Designing a minibinder for the phosphocarrier protein HPr

Our target is HPr from Eubacteriales, a small protein that relays phosphoryl groups during bacterial sugar uptake. The site combines helical surface with neighbouring loops and strands, offering hydrophobic side chains, exposed backbone and a few charges.

The target sequence is: MQETFEFVVSNPMGLHANIADQLARTASLYQSDFTLNYDGRTVNLKSVMGVISLGVPQKARLSIVVSGDDAKAGIAALTKKIQELAL

We start from this 93-residue minibinder: GEVEEYAAAHRLIREHSDDFREIFEQLARQTDDPAAADALGLRIFEEVARIAHRAYREGKSSEEAFKLFLRWLLEKFYLSEPVARLVRRRLAR

Folding the sequences together gives this model.
């Protein structure tokens, strides 16, 4: 089962480490694999260091792919968290 | 402020993206505890931001800023041998 979510970062501070931590914590509640895609690069969204290694600024277009049995619940939770963090 | 500091961090990371990816992957692997790896990532990002912001304000290049970050890593953290070797090798270039 695979779900995909795309969005543009509106946060002026970009995807900094505190946001990366919150997203990784949310994703880690789920068994599915979470892949973050930016500018042709992919990382494991469950890894804070992986995520910050992308250098994601404001206005970046991101794609997140969630794959696994709980992918629908996972992407719903992640989307809600992204909105709550005003990313 | 934080906007400028974090923008500097993102710029430095993007301009040295292969280096940061390799170093961060190795740093994450030196512990079995994912929470410890995540906490280390938080600390490192703040230092990257502080170092990059200062370096760019002083007119330094991204390469100069990156080497300042590498020296900070060697000085302030215990690095496993694979990570220390990687950092020292890159610093010598």
């Amino acid at each position: 089962m695979q779900e995909t979510f795309e969005f543009v970062v509106s946060n002026p501070m970009g995807l900094h480490a505190n946001i990366a931590d919150q997203l990784a914590r949310t994703a880690s509640l789920y068994q599915s694999d979470f892949t973050l895609n930016y500018d042709g690069r992919t990382v494991n969204l469950k890894s804070v260091m992986g995520v910050i290694s992308l250098g994601v600024p404001q206005k970046a277009r991101l794609s997140i792919v969630v794959s696994g049995d709980d992918a629908k619940a996972g992407i719903a939770a992640l989307t809600k968290k992204i909105q709550e963090l005003a990313l | 402020g934080e906007v400028e500091e974090y923008a500097a961090a993102h710029r430095l990371i993007r301009e040295h993206s292969d280096d940061f990816r390799e170093i961060f992957e190795q740093l994450a692997r030196q512990t079995d505890d994912p929470a410890a790896a995540d906490a280390l990532g938080l600390r490192i990002f703040e230092e990257v931001a502080r170092i990059a912001h200062r370096a760019y304000r002083e007119g330094k290049s991204s390469e100069e800023a990156f080497k300042l970050f590498l020296r900070w890593l060697l000085e302030k953290f215990y690095l496993s041998e694979p990570v220390a070797r990687l950092v020292r090798r890159r610093l010598a270039r």

The binder's first helix lies along target Met13, His16 and Gly55 to Pro57. Its second passes target Arg41, Met49 and Ser53, and its third meets target Ala17, Asp21 and Val48. All structures and outcomes here come from computation, and none is measured. Each variant is built on the incumbent, the best design so far, and compared with it. Swaps always name binder residues.

The His10→Asn + Phe24→Leu variant is predicted to associate more readily than the starting design. Asn10 keeps the histidine's hydrogen bonds to the backbone of target Met13 and Val56, giving up only its packing against Pro57. Leu24 covers target Met49, Ile52 and Ser53, as the phenylalanine did. Smaller side chains may do the same jobs with an easier fit, though we cannot separate their contributions. Both swaps carry forward.

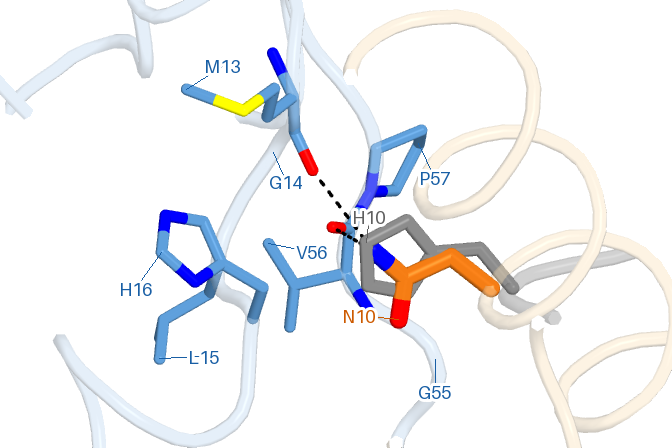
His10→Asn near target Met13, Gly55, Val56 and Pro57, with the old side chain gray, the new one orange and target residues blue. In every panel, a dashed line is a polar contact in that particular model; the discussion ignores those that don't recur across predictions.

With Glu2→Asp + Tyr6→Trp + Leu40→Ile, predicted target engagement falls sharply. The shorter Asp2 hardly reaches target Met13, and Ile40 loses the leucine's hold on target Met49. Trp6 adds target Ala17 to the tyrosine's partners, Met13 and His16, but binder Asp18 loses its salt bridge to target Arg41. Perhaps the larger ring unsettles the binder's seating. The incumbent stays.

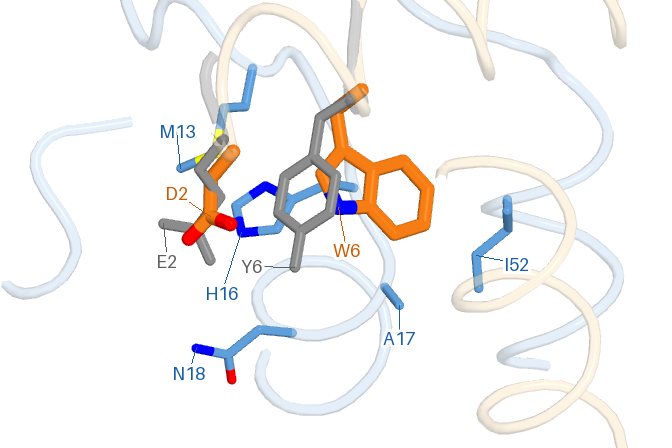
Tyr6→Trp and Glu2→Asp beside target Met13, His16 and Ala17.

For Asn10→Asp + Leu42→Phe, the predicted binding outlook is strongly negative. The binder shifts: Asp10 leaves target Met13 and Val56 for His16 and Ala17, while Phe42 moves from target Ala17 and Asp21 to Ala24, Arg25, Ser28 and Val48. Aspartate lacks asparagine's hydrogen-bond donor, which could explain why the old backbone bonds go, although the bulkier Phe42 may also contribute.

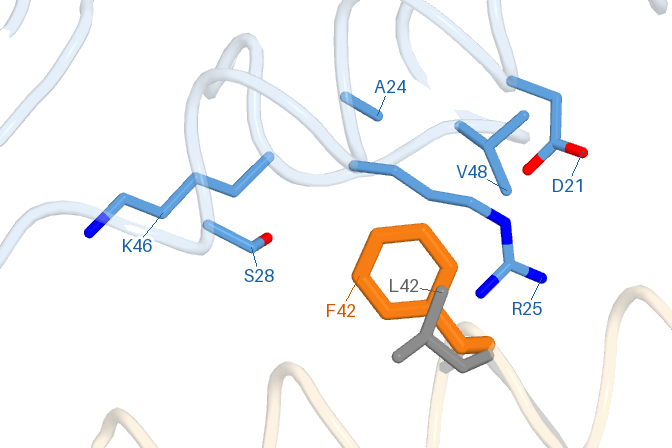
Leu42→Phe near target Asp21, Ala24, Arg25, Ser28 and Val48, with the old binder laid onto the new pose.

Relative to the incumbent, Asn10→Ile + Ile13→Lys + Phe45→Ser is expected to bind far worse. No reliable arrangement of the complex emerges, so we can only consider what is removed: a hydrogen-bonding amide, a hydrophobic side chain against target Ser53 and Gly55, and a ring against target His16, Ala17 and Ile52. Any of these losses could matter.

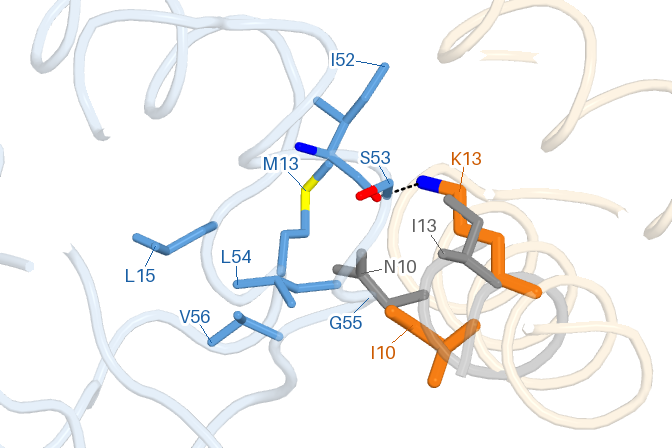
Asn10→Ile and Ile13→Lys with target Met13, Ser53, Gly55 and Val56.

When Glu2→Asp + Gly41→Tyr is introduced, the modelled complex is weaker. Asp2 again falls short of target Met13. Tyr41 reaches target Val48 and Met49, which the glycine only grazed, but binder Leu24 loses target Ile52 and Ser53, and binder Leu27 loses Met49. The new ring seems to gain its contacts at its neighbours' expense.

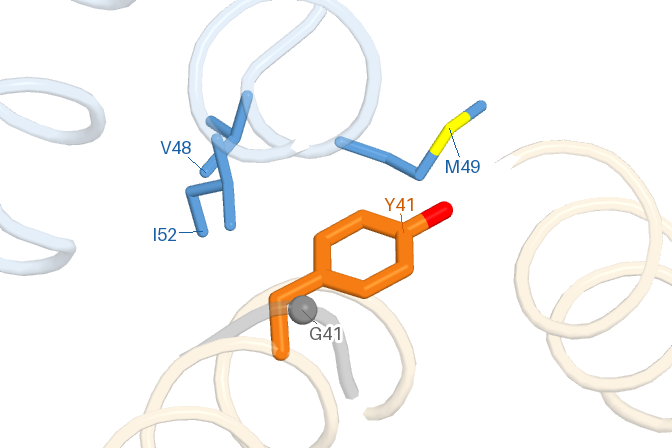
Gly41→Tyr facing target Val48, Met49 and Ile52.

It would seem that Arg14→Lys + Ala28→Gly + Leu42→Phe leaves predicted affinity much lower. Arg14 lay against target Tyr38, Gly55 and Pro57 and hydrogen-bonded to the Gly55 backbone. Lys14 keeps only Tyr38, adding a salt bridge to target Asp39. Phe42 retains the leucine's partners and adds target Asn18. Gly28, like the alanine, scarcely meets target Met49, but glycine can destabilize a helix, so the cost may lie partly within the binder.

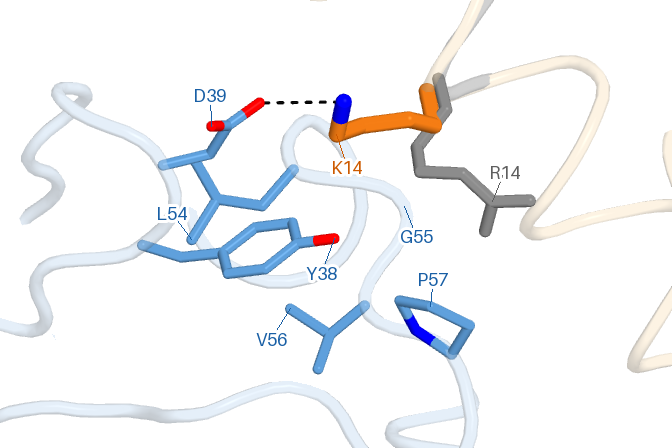
Arg14→Lys among target Tyr38, Asp39, Gly55 and Pro57.

The Ile13→Thr + Arg21→Gln + Ala37→Tyr variant is predicted to associate far less readily than the incumbent. Its placement on the target is too uncertain to read contacts from. Threonine puts a hydroxyl where isoleucine met target Ser53 and Gly55, glutamine replaces an arginine bonded to the backbone of target Thr42, and tyrosine adds bulk near target Met49. Lost hydrophobic packing and crowding are both plausible causes.

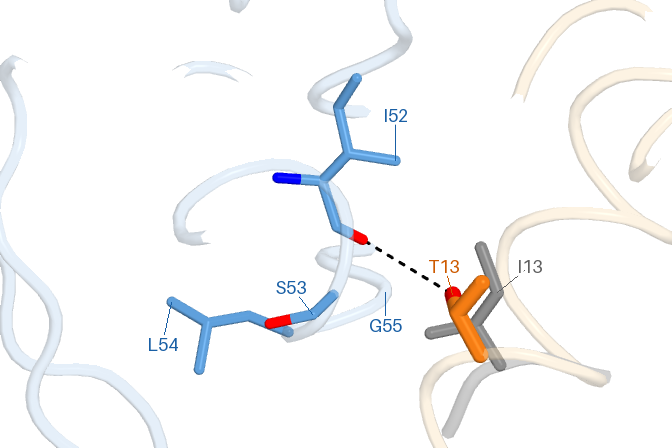
Ile13→Thr next to target Ile52, Ser53, Leu54 and Gly55.

Under Ile13→Val + Leu40→Lys + Leu42→Ile, computed target engagement is comparable to the incumbent's. Val13 still rests on target Ser53 and Gly55, and Ile42 on target Ala17 and Asp21. Lys40 keeps target Met49, presumably through the hydrocarbon part of its side chain. Valine is shaped much like threonine, which hints that staying nonpolar matters at binder position 13, though the accompanying swaps differ. A tie leaves the incumbent in place.

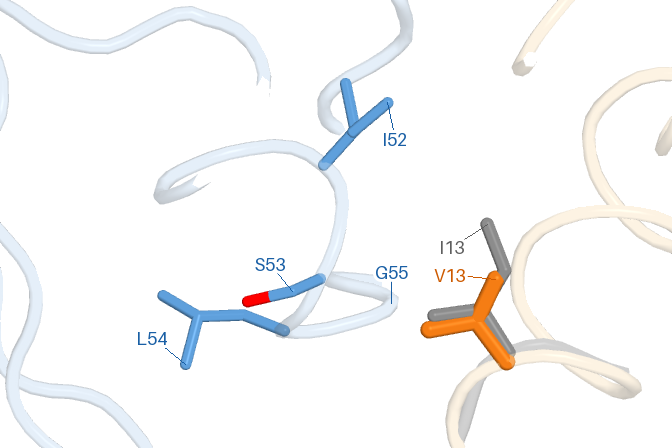
Ile13→Val next to target Ile52, Ser53, Leu54 and Gly55.

For Asp18→Glu + Arg21→Tyr, the predicted binding outlook is neutral. Glu18 gives up the salt bridge to target Arg41. Tyr21 loses the bond to the backbone of target Thr42, but removes a positive charge near Arg41 and settles against target Val43 and Ser53. Losses and gains may cancel, and neither swap is kept.

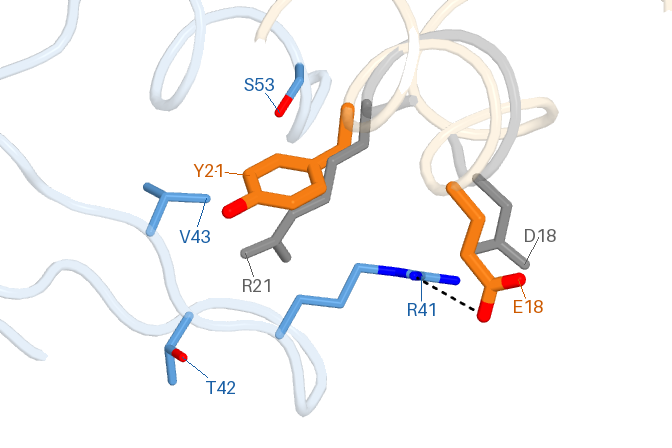
Arg21→Tyr and Asp18→Glu around target Arg41, Thr42, Val43 and Ser53.

Against the incumbent, Tyr6→Phe + Arg14→Asn + Asp18→Glu is expected to bind much worse. Phe6 preserves the contacts with target Met13 and His16, while Glu18 again misses target Arg41. Asn14 hydrogen-bonds to target Tyr38 and the Leu54 backbone, but loses Pro57 and the bond to Gly55. Since Glu18 has appeared in a neutral variant, suspicion falls mainly on losing arginine's long reach.

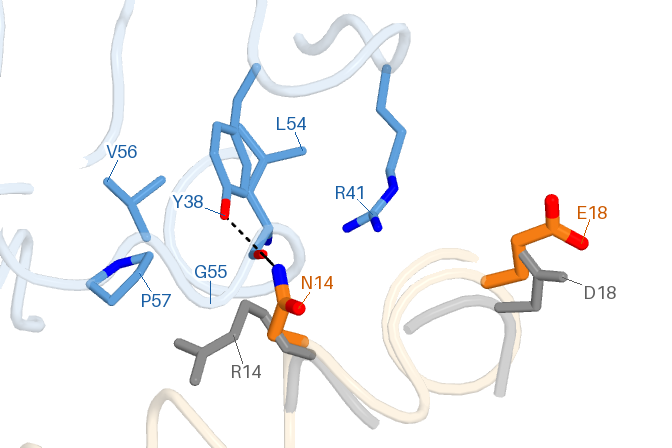
Arg14→Asn and Asp18→Glu with target Tyr38, Arg41, Leu54, Gly55 and Pro57.

Once Leu24→Ile + Leu42→Glu + Phe45→Met is introduced, the modelled complex is far weaker. Of three target partners each, Ile24 keeps only Met49 and Met45 only Ala17, so both let go of target Ile52. Glu42 brings a negative charge up to target Asp21. Thinner hydrophobic packing and charge repulsion probably compound each other.

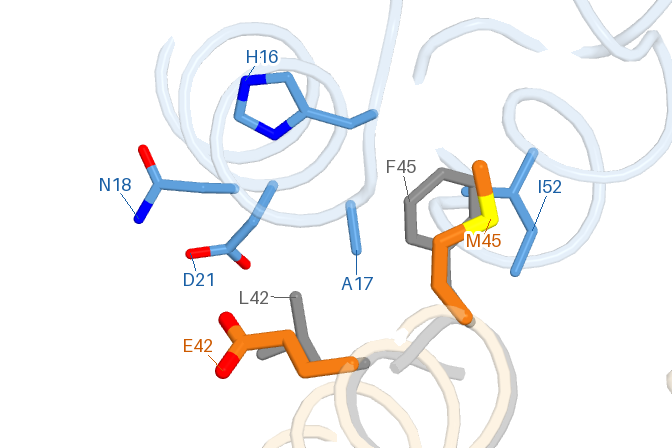
Leu42→Glu and Phe45→Met opposite target His16, Ala17, Asp21 and Ile52.

Tyr6→Trp + Glu46→Leu appears to leave predicted affinity much lower. Trp6 meets target Met13 and His16, as tyrosine did, and Leu46 loses only a marginal contact with target Asn18. Elsewhere, binder Asn10 slips off target Val56, binder Leu24 off Ile52, and binder Asp38 loses its bond to the Val48 backbone. The first two losses also accompanied Trp6 earlier, suggesting that this ring is too large.

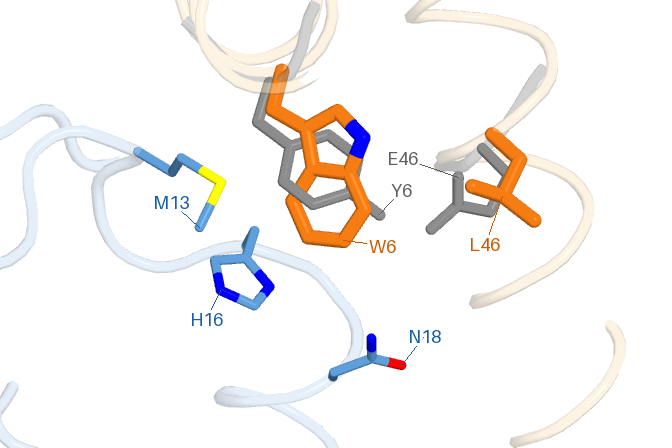
Tyr6→Trp and Glu46→Leu near target Met13, His16 and Asn18.

The Arg14→Lys + Asp18→Glu + Gly41→Val variant is predicted to associate less readily than the incumbent. Lys14 finds target Tyr38, Asp39, Arg41 and Gly55, yet lacks arginine's Pro57 contact and its bond to the Gly55 backbone. Glu18 forms no salt bridge. Val41 reaches target Met49 while binder Leu24 loses Ile52 and Ser53, just as with Tyr41, so added bulk here may prop the surfaces apart.

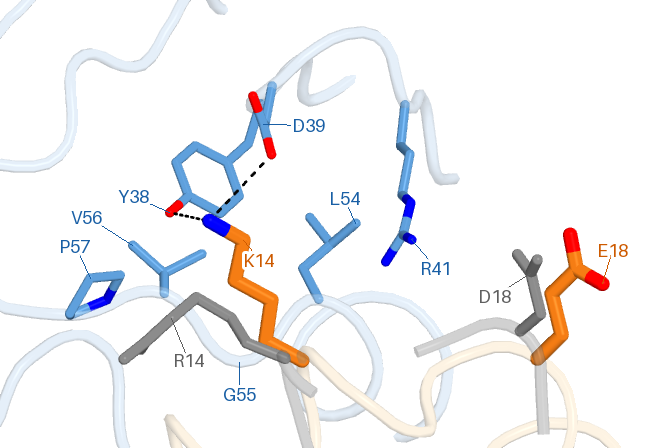
Arg14→Lys and Asp18→Glu with target Tyr38, Asp39, Arg41, Gly55 and Pro57.

With Arg21→Met + Leu27→Lys + Leu42→Glu, computed target engagement drops steeply. Met21 trades the bond to target Thr42 for packing against Arg41, Ser53 and Leu54. Lys27 abandons target Met49, and Glu42 again faces the like charge of target Asp21. Replacing those two leucines with charged residues seems the likelier source of the loss.

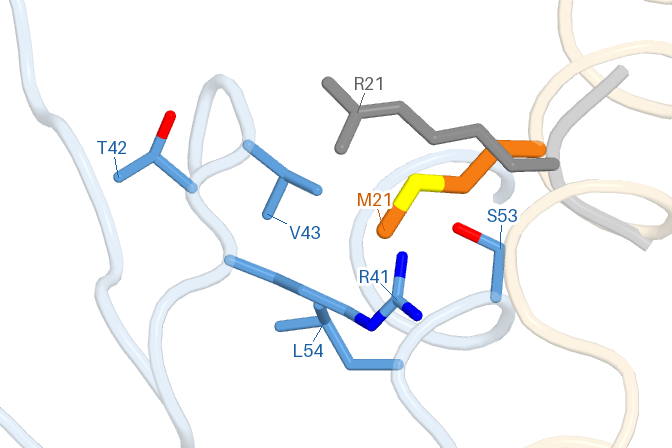
Arg21→Met among target Arg41, Thr42, Ser53 and Leu54.

For Ala7→Pro + Ser17→Arg + Leu42→Ile, the predicted binding outlook is positive. Pro7 rests on target Met13, where alanine had no lasting contact. Arg17 reaches farther than serine, forming a salt bridge with target Asp39 and lying against Arg41 despite their shared charge. Ile42 keeps target Ala17 and Asp21, and binder Asn10 switches one backbone bond from target Met13 to Leu15. The new contacts at positions 7 and 17 plausibly explain the gain, but neither is tested alone. All three swaps enter the new incumbent.

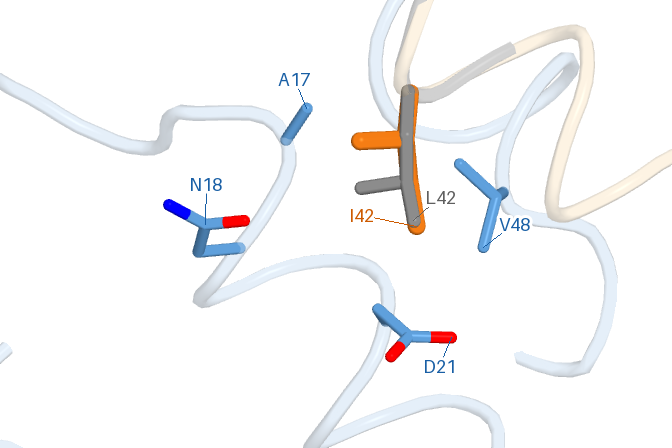
Leu42→Ile beside target Ala17, Asn18, Asp21 and Val48.

Relative to this incumbent, Val3→Gln + Asp33→Ser is expected to bind about the same. Gln3 lies against target Met13, which valine only brushed, and the binder's loop position 33 makes no steady contact with either side chain. The extra packing apparently adds little, and the incumbent stays.

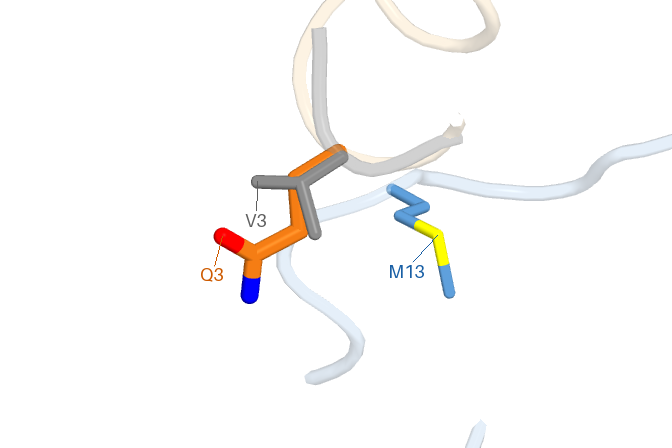
Val3→Gln alongside target Met13.

When Arg14→Val + Phe45→His is introduced, the modelled complex is much weaker. Val14 loses the bond to the backbone of target Gly55 and the packing against Pro57. His45 retains target His16, Ala17 and Ile52 and adds a hydrogen bond to the Ala17 backbone, though a polar ring may suit this patch less well. Binder Pro7 and Asn10 also lose contacts, suggesting that the first helix loosens.

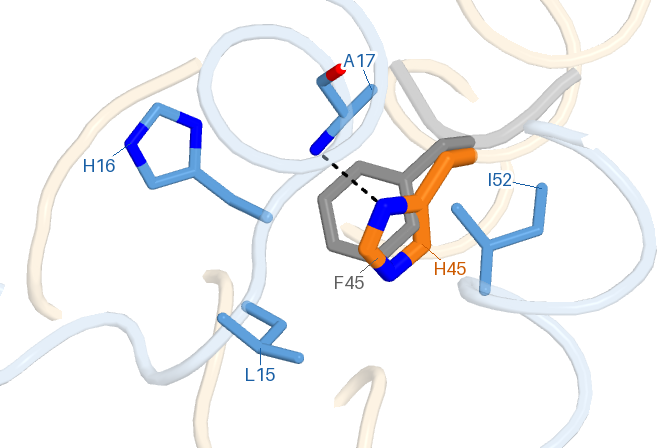
Phe45→His facing target Leu15, His16, Ala17 and Ile52.

The best design overall therefore carries Ala7→Pro + His10→Asn + Ser17→Arg + Phe24→Leu + Leu42→Ile. It is predicted to bind better than the starting design, with a confidently modelled interface.

Its sequence is: GEVEEYPAANRLIREHRDDFREILEQLARQTDDPAAADALGIRIFEEVARIAHRAYREGKSSEEAFKLFLRWLLEKFYLSEPVARLVRRRLAR

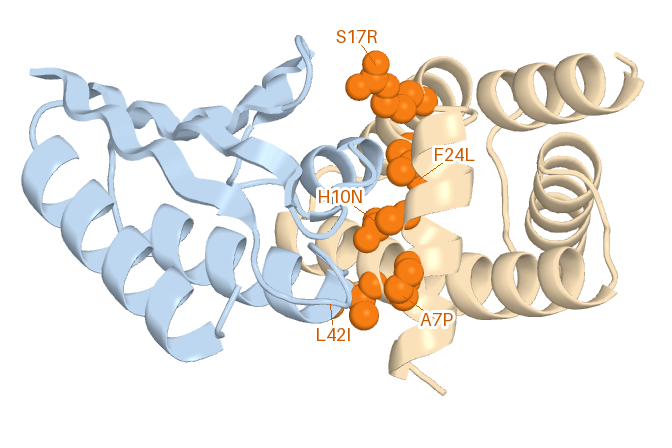
The final complex, with the target pale blue, the binder pale orange and side chains that differ from the start as orange spheres.

So what does HPr want from a binder? Because swaps always came in groups, each preference is an inference. On the binder's first helix, the predictions favor Tyr6 and Pro7 against target Met13, a neutral hydrogen-bonding residue such as Asn10 against the loop backbones, and isoleucine or valine at position 13. They also favor Arg14 reaching target Gly55 and Pro57, since every variant that replaces it fares worse.

On the second helix, they favor Arg17 for target Asp39 and leucines at positions 24 and 27 over target Met49. Binder Asp18 and Arg21 look more negotiable. On the third, they favor a small residue at position 41, leucine or isoleucine at 42, and phenylalanine at 45 against target His16, Ala17 and Ile52.

The predictions disfavor tryptophan at binder position 6, polar side chains at 13, added bulk at 41, and either phenylalanine at 42 or an acid there facing target Asp21. Above all, they favor new contacts that leave the existing packing largely intact.